# A minibinder against lumazine synthase

The target was 6,7-dimethyl-8-ribityllumazine synthase, an enzyme of riboflavin biosynthesis, from a bacterium of the Terrabacteria group.

Target sequence: MTTFNGKINGNGLKIGIAVARFNAFVTQQLLTGAQESLVQHGVNETDIDVAWVPGAFEIPLTVQKMITTKRYDGVIALGAVIRGATAHFDYVCSGVTTGIATVSLATDTPIMFGVLTTDTIEQAMDRAGFKSGNKGADCAVSLLETLDVQRAILKADLA

Starting minibinder, 63 residues: DDEYRQASYNSLETLYQIYKYFKKRGNKKMQEKARKMVLAQNGIDPDDKDFTVEGVVAWARSR

Predicted complex (target, then binder):
């Protein structure tokens, strides 16, 4: 039995981040958490690129564009979609979730889903570093682990 | 970090809920940041101590 475990090691990695401006108070906190966590784990600040987009719906295509440049080992998607009175919430959440998953598989590139989809702003704030953790920081750690797991799988194949 | 620019990326109702979030939890620094953003979004000097968040929101809702 072979077990592949990833280390949280950002050395030598280039990371792209797409972040939505809508609900910027929340998404800025997610971005800060992601950036700080990546740097804390060895990613150079100059190897982190950030693309701001209007809303969560614009994230999948922007991430695809970033990946097509071949500059990034992995990408983090950050946003905050808060349920309102209409079905708009459901359409945006479905679109961004499906779009990110599709792009990740089509481009063979890990994309961490840091788009908060919550019923209330309190729930979003609680996950943006104001209660018990920061989803952006969690995405950074998860990305680095996932990249290292994939590297280990590929390395074992070449042995 | 221009309060005017950052305020424009959030709805007034969202900023009001963020203000209440920090007030409820006693985070005075972030509560004041949120108050300044509410004032700036409504064309009021962010340092003006004569305006309350509740007053500005009530005025905006009445329009």

The site joined two stretches of the target. One, from Arg21 to Phe25, met the binder's first helix and the following loop. The other, from Ile121 to Phe130, lay along the second helix, while the third helix also reached both of these phenylalanines. All structures and effects described here were predicted, and none was measured. Each mutant was made from, and compared with, the best design so far, called the incumbent.

## 1. E3L/F22L

The double mutation E3L/F22L was expected to enhance affinity greatly, and this mutant became the incumbent. Binder position 3, in the first helix, had no steady target contact before or after. In the second helix, Leu22 lay against target Phe25, Met125 and Phe130, as the phenylalanine had. Binder Ala34 now reached target Phe25, and binder Arg25 left target Glu122 for Lys131. The smaller leucine may have let the helices settle closer, but neither mutation was tested alone.

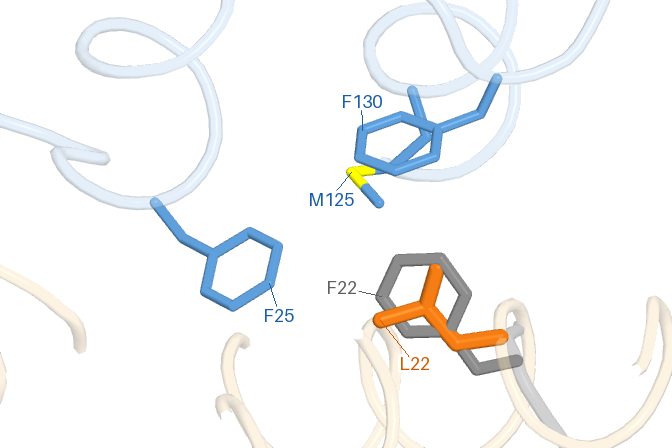
F22L beside target Phe25, Met125 and Phe130, with the old side chain gray, the new one orange and target residues blue. These views use one predicted model apiece and draw its polar contacts as dashes; the description keeps to bonds found in a majority of the models.

## 2. R25Y

R25Y was predicted to reduce affinity. In the binder's second helix, Arg25 had hydrogen-bonded to the backbone of target Phe130 and rested against Lys131, despite their like charges. Tyrosine lost the bond and only grazed the lysine, suggesting that the backbone contact was worth more than relief from repulsion.

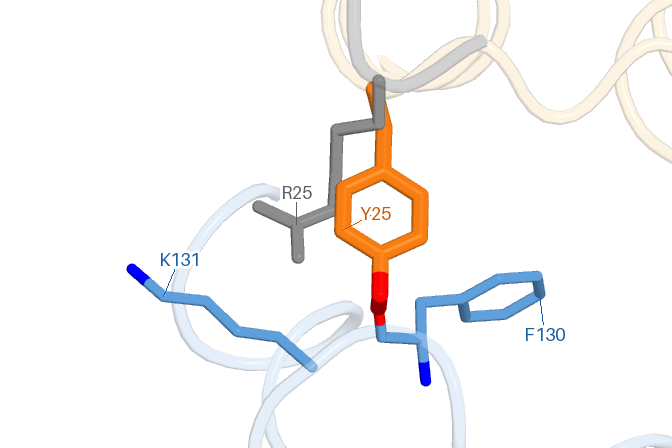
R25Y near target Phe130 and Lys131.

## 3. Y21F

Lower affinity was expected for Y21F, which removed a hydroxyl from the second helix. The ring still lay against target Glu122, Met125 and Phe130, but the hydrogen bond to target Asp126 was gone. With the ring's contacts preserved, that bond was the likeliest cause of the difference.

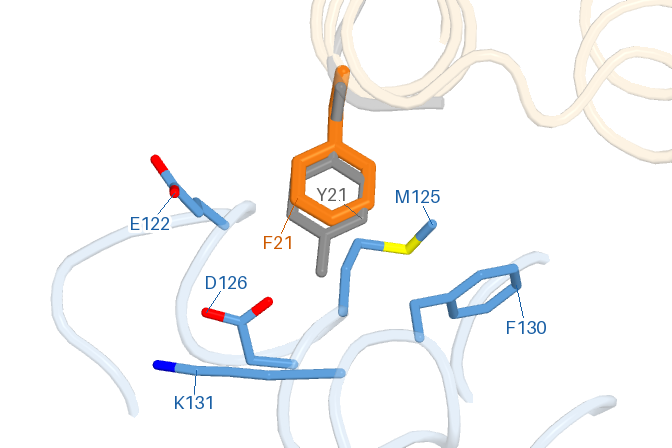
Y21F among target Glu122, Met125, Asp126 and Phe130.

## 4. Y21W

Enlarging the same ring with Y21W was also expected to reduce affinity. Tryptophan kept contact with target Met125 and Phe130 but lost Glu122 and the bond to Asp126. New contacts from the binder's first helix apparently did not make up for the poorer fit.

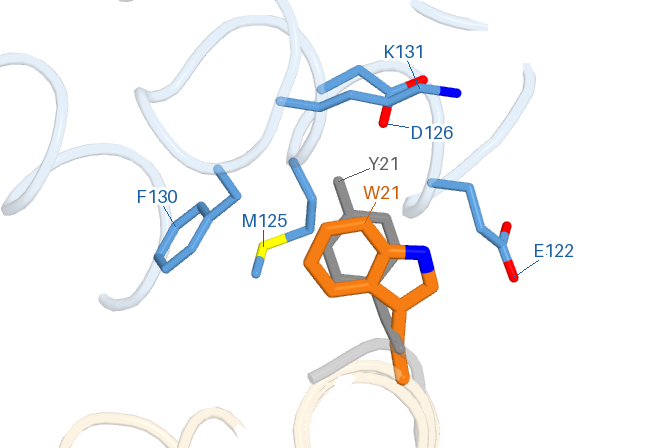
Y21W among target Glu122, Met125, Asp126 and Phe130.

## 5. Q17R

Q17R enhanced predicted affinity and was carried forward. Like the glutamine before it, this second-helix arginine leaned on target Ile121, and it added a salt bridge to target Glu122. Positive charge beside that carboxylate plausibly explained the gain, although first-helix contacts also shifted, with binder Tyr9 reaching target Phe22.

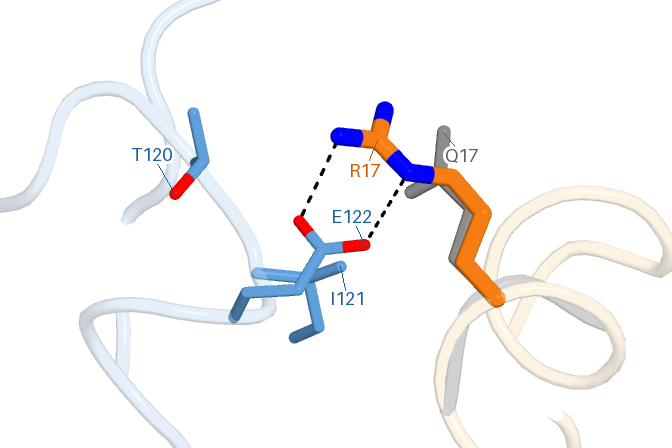
Q17R beside target Thr120, Ile121 and Glu122.

## 6. R17E/I18V

Together, R17E/I18V were expected to reduce affinity. Binder Glu17 still touched target Ile121 but replaced the salt bridge with a like charge near Glu122. Binder Ile18 had spanned target Phe25, Ile121 and Met125, whereas the shorter valine fell short of Ile121. Repulsion, lost packing or both could have been responsible.

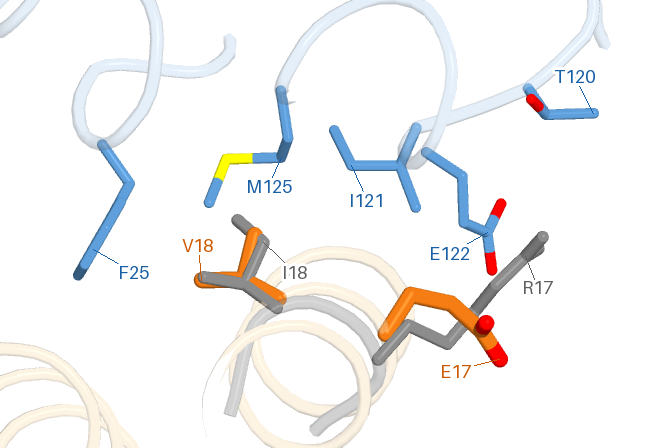
R17E and I18V with target Phe25, Ile121, Glu122 and Met125.

## 7. Y9D/R17E

The mutant Y9D/R17E had lower predicted affinity than the incumbent. In the first helix, binder Tyr9 had contacted target Arg21, Phe22 and Pro54. Aspartate kept the backbone bond to target Asn23 and formed a salt bridge with Arg21, but gave up Phe22 and Pro54. Because binder position 17 again lost its salt bridge, the aspartate's own effect could not be separated.

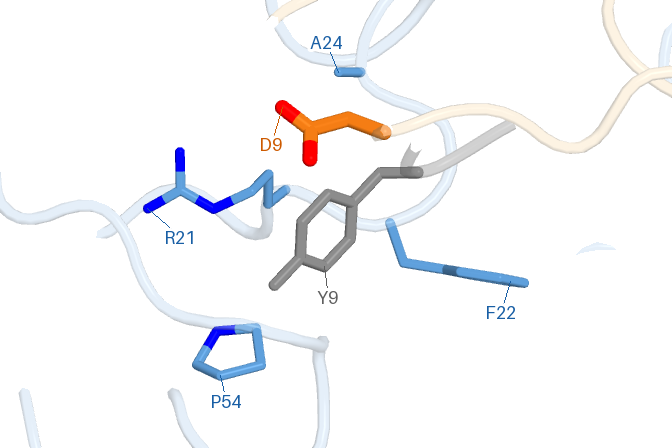
Y9D with target Arg21, Phe22, Ala24 and Pro54.

## 8. N10E

N10E, in the loop after the first helix, was expected to reduce affinity. Glutamate reproduced the asparagine's contact with target Asn23 and its hydrogen bonds to the backbone of Ala24 and Phe25. However, neighbouring binder Tyr9 lost its backbone bond to target Asn23, so the longer, charged side chain may have disturbed the local main-chain fit.

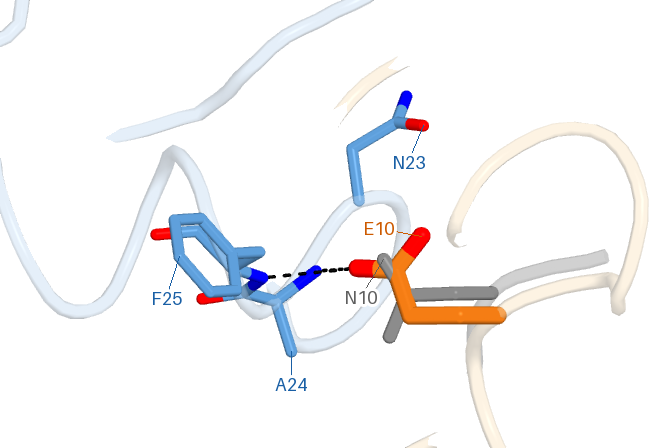
N10E beside target Asn23, Ala24 and Phe25.

## 9. R5E/Q6I

Predicted affinity fell with the first-helix pair R5E/Q6I. Binder Arg5 had lain against target Arg21 despite the shared charge, while glutamate, though complementary, hardly reached it. Isoleucine retained the glutamine's contact with target Ala24. Binder Tyr9 also parted from target Phe22 and Pro54, so lost packing may have outweighed any electrostatic benefit.

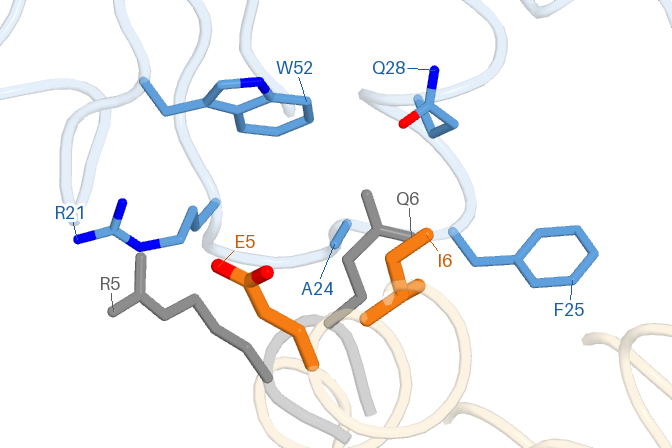
R5E and Q6I near target Arg21, Ala24, Gln28 and Trp52.

## 10. Y21K

Y21K was expected to reduce affinity greatly. Lysine formed a salt bridge with target Asp126 and still touched Glu122 and Met125, but it lost the tyrosine's contact with Phe130 and a bond to the Asp126 backbone. Taken with the phenylalanine and tryptophan mutants, this suggested that the site favored an aromatic ring and a well-placed hydrogen-bond donor together.

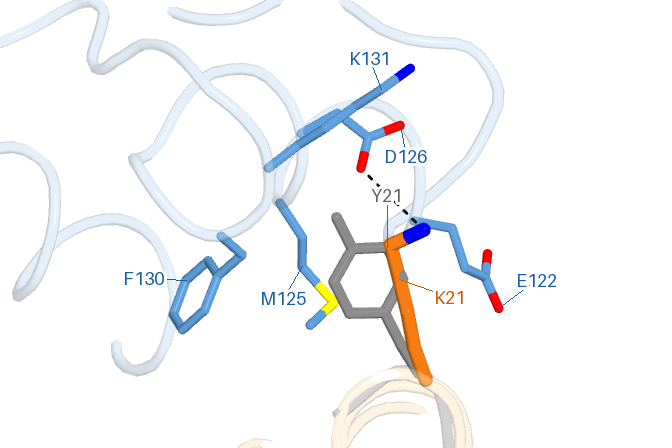
Y21K among target Glu122, Met125, Asp126 and Phe130.

## 11. L22E

A large loss of affinity was predicted for L22E. Binder Leu22 had nestled among target Phe25, Met125 and Phe130. The mutant could not be placed on the target with confidence, leaving its contacts unknown. The cost of burying a carboxylate among nonpolar side chains offered a likely explanation.

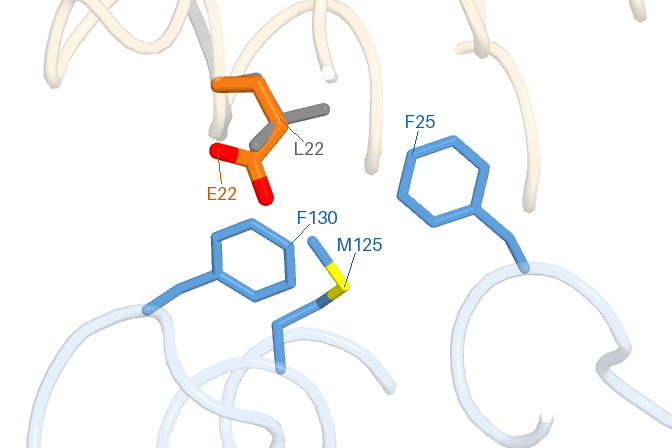
L22E, laid onto the earlier design's pose, with target Phe25, Met125 and Phe130.

## 12. I18Q

I18Q sharply reduced expected affinity. Glutamine reached the same target residues as isoleucine, Phe25, Ile121 and Met125, but brought them a polar amide, which was probably costly to strip of water. The disturbance also spread, as binder Tyr9 and Asn10 lost hydrogen bonds to the target backbone at Asn23 and Ala24.

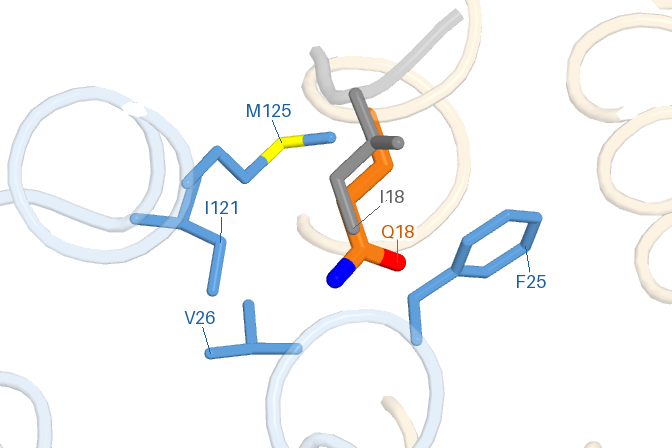
I18Q among target Phe25, Val26, Ile121 and Met125.

## 13. A34G

Deleting a third-helix methyl group with A34G was expected to reduce affinity greatly. Alanine had touched target Phe25, whereas glycine made no steady contact, and binder Tyr9 and Asn10 lost contacts with target Asn23. Both a gap beside the ring and glycine's tendency to destabilize helices may have contributed.

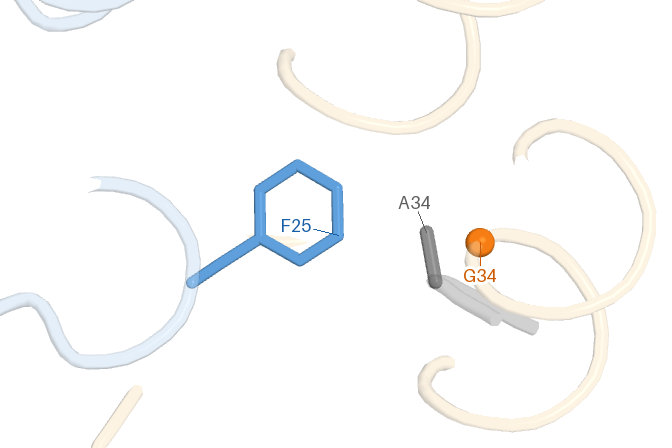
A34G beside target Phe25.

## 14. T14N

T14N was expected to enhance affinity, and the mutant replaced the incumbent. Asparagine, early in the second helix, rested on target Ile121 just as threonine had. Elsewhere, binder Asn10 gained contact with target Ala24, and binder Arg25 with target Lys131. The mutated residue's own contacts did not explain the gain, which may have been indirect.

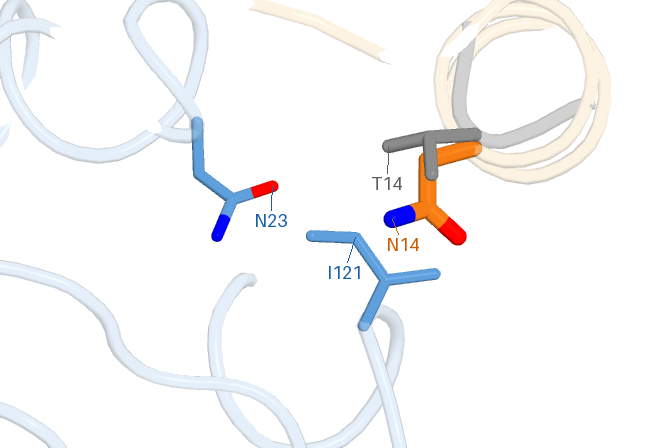
T14N near target Asn23 and Ile121.

## 15. A40I

A40I left predicted affinity essentially unchanged and was not retained. Neither side chain at this third-helix position made steady contact with the target. Although some contacts shifted in and near the first helix, the added hydrophobic bulk apparently had nothing to engage.

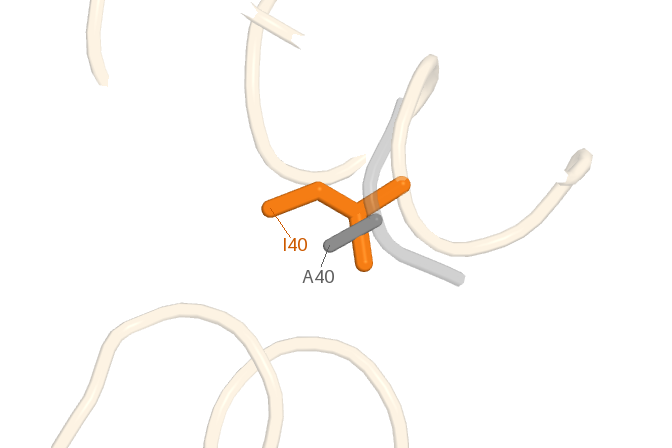
A40I, with no target residue close enough to be drawn.

## 16. R5W

A reduction in affinity was expected from R5W. Tryptophan kept the contact with target Arg21, removed the like-charge pairing and reached target Trp52. Meanwhile, binder Gln6 lost target Trp52 and binder Tyr9 lost target Pro54. The indole may have displaced its neighbours, but new hydrogen bonds also appeared, so the contacts gave no clear explanation.

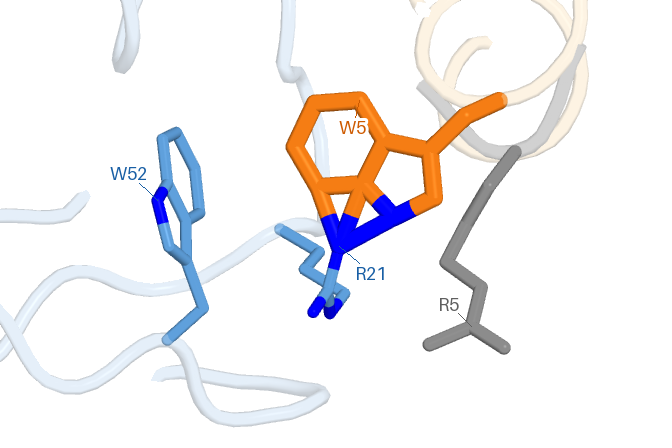
R5W beside target Arg21 and Trp52.

## 17. R17K

No appreciable change in affinity was predicted for R17K, and arginine stayed. Lysine kept the contact with target Ile121 without forming the salt bridge to Glu122. That particular bridge therefore seemed dispensable. A positive charge nearby may have sufficed, consistent with the poorer showing of glutamine and of both mutants carrying glutamate here.

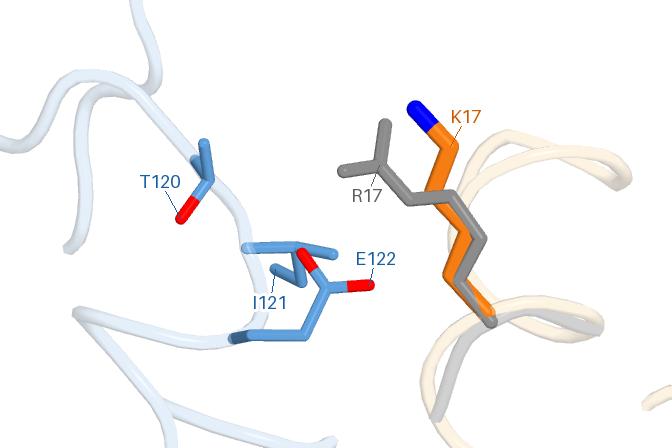
R17K beside target Thr120, Ile121 and Glu122.

## 18. K33R

K33R was expected to leave affinity about the same, and the incumbent stood. Both side chains lay against target Phe25 from the third helix, presumably through the aliphatic stem that lysine and arginine share.

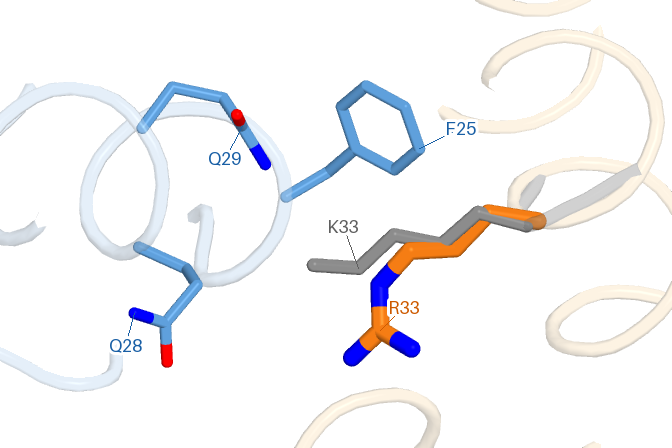
K33R near target Phe25, Gln28 and Gln29.

## The final design and what the target favored

The best design was the mutant of section 14, carrying E3L/T14N/Q17R/F22L. Its interface was modelled with confidence, and its expected affinity was far higher than that of the starting design.

Final sequence: DDLYRQASYNSLENLYRIYKYLKKRGNKKMQEKARKMVLAQNGIDPDDKDFTVEGVVAWARSR

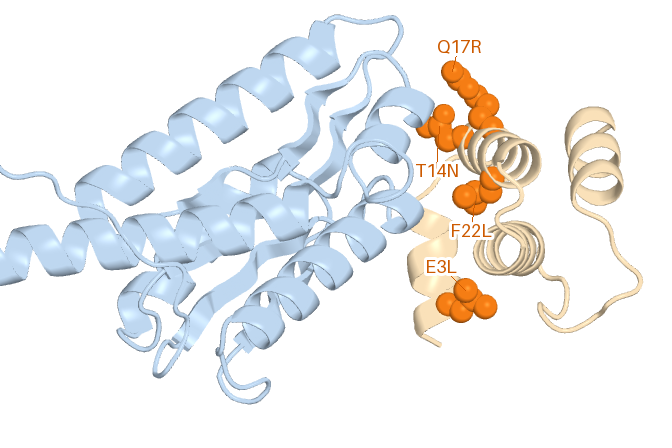
The final complex, with the target pale blue, the binder pale orange and side chains that differ from the start as orange spheres.

Above all, the predictions favored nonpolar cover for target Phe25, Ile121, Met125 and Phe130. Binder Ile18, Leu22 and Ala34 supplied it, flanked by Met30 and Met37. At the edge of this patch they favored tyrosine at binder position 21, pairing a ring with a donor for target Asp126, and arginine or lysine at position 17, near target Glu122. Binder Arg25 and Asn10, both bonded to the target backbone, were preferred to their replacements, as was asparagine to threonine at position 14. Binder Tyr9 held the stretch around target Asn23, although it was never varied alone.

The changes most strongly disfavored in the binder were a polar residue at position 18, a negative charge at 22, lysine at 21 and glycine at 34. A new salt bridge or a larger ring brought no predicted benefit in mutants that gave up existing packing.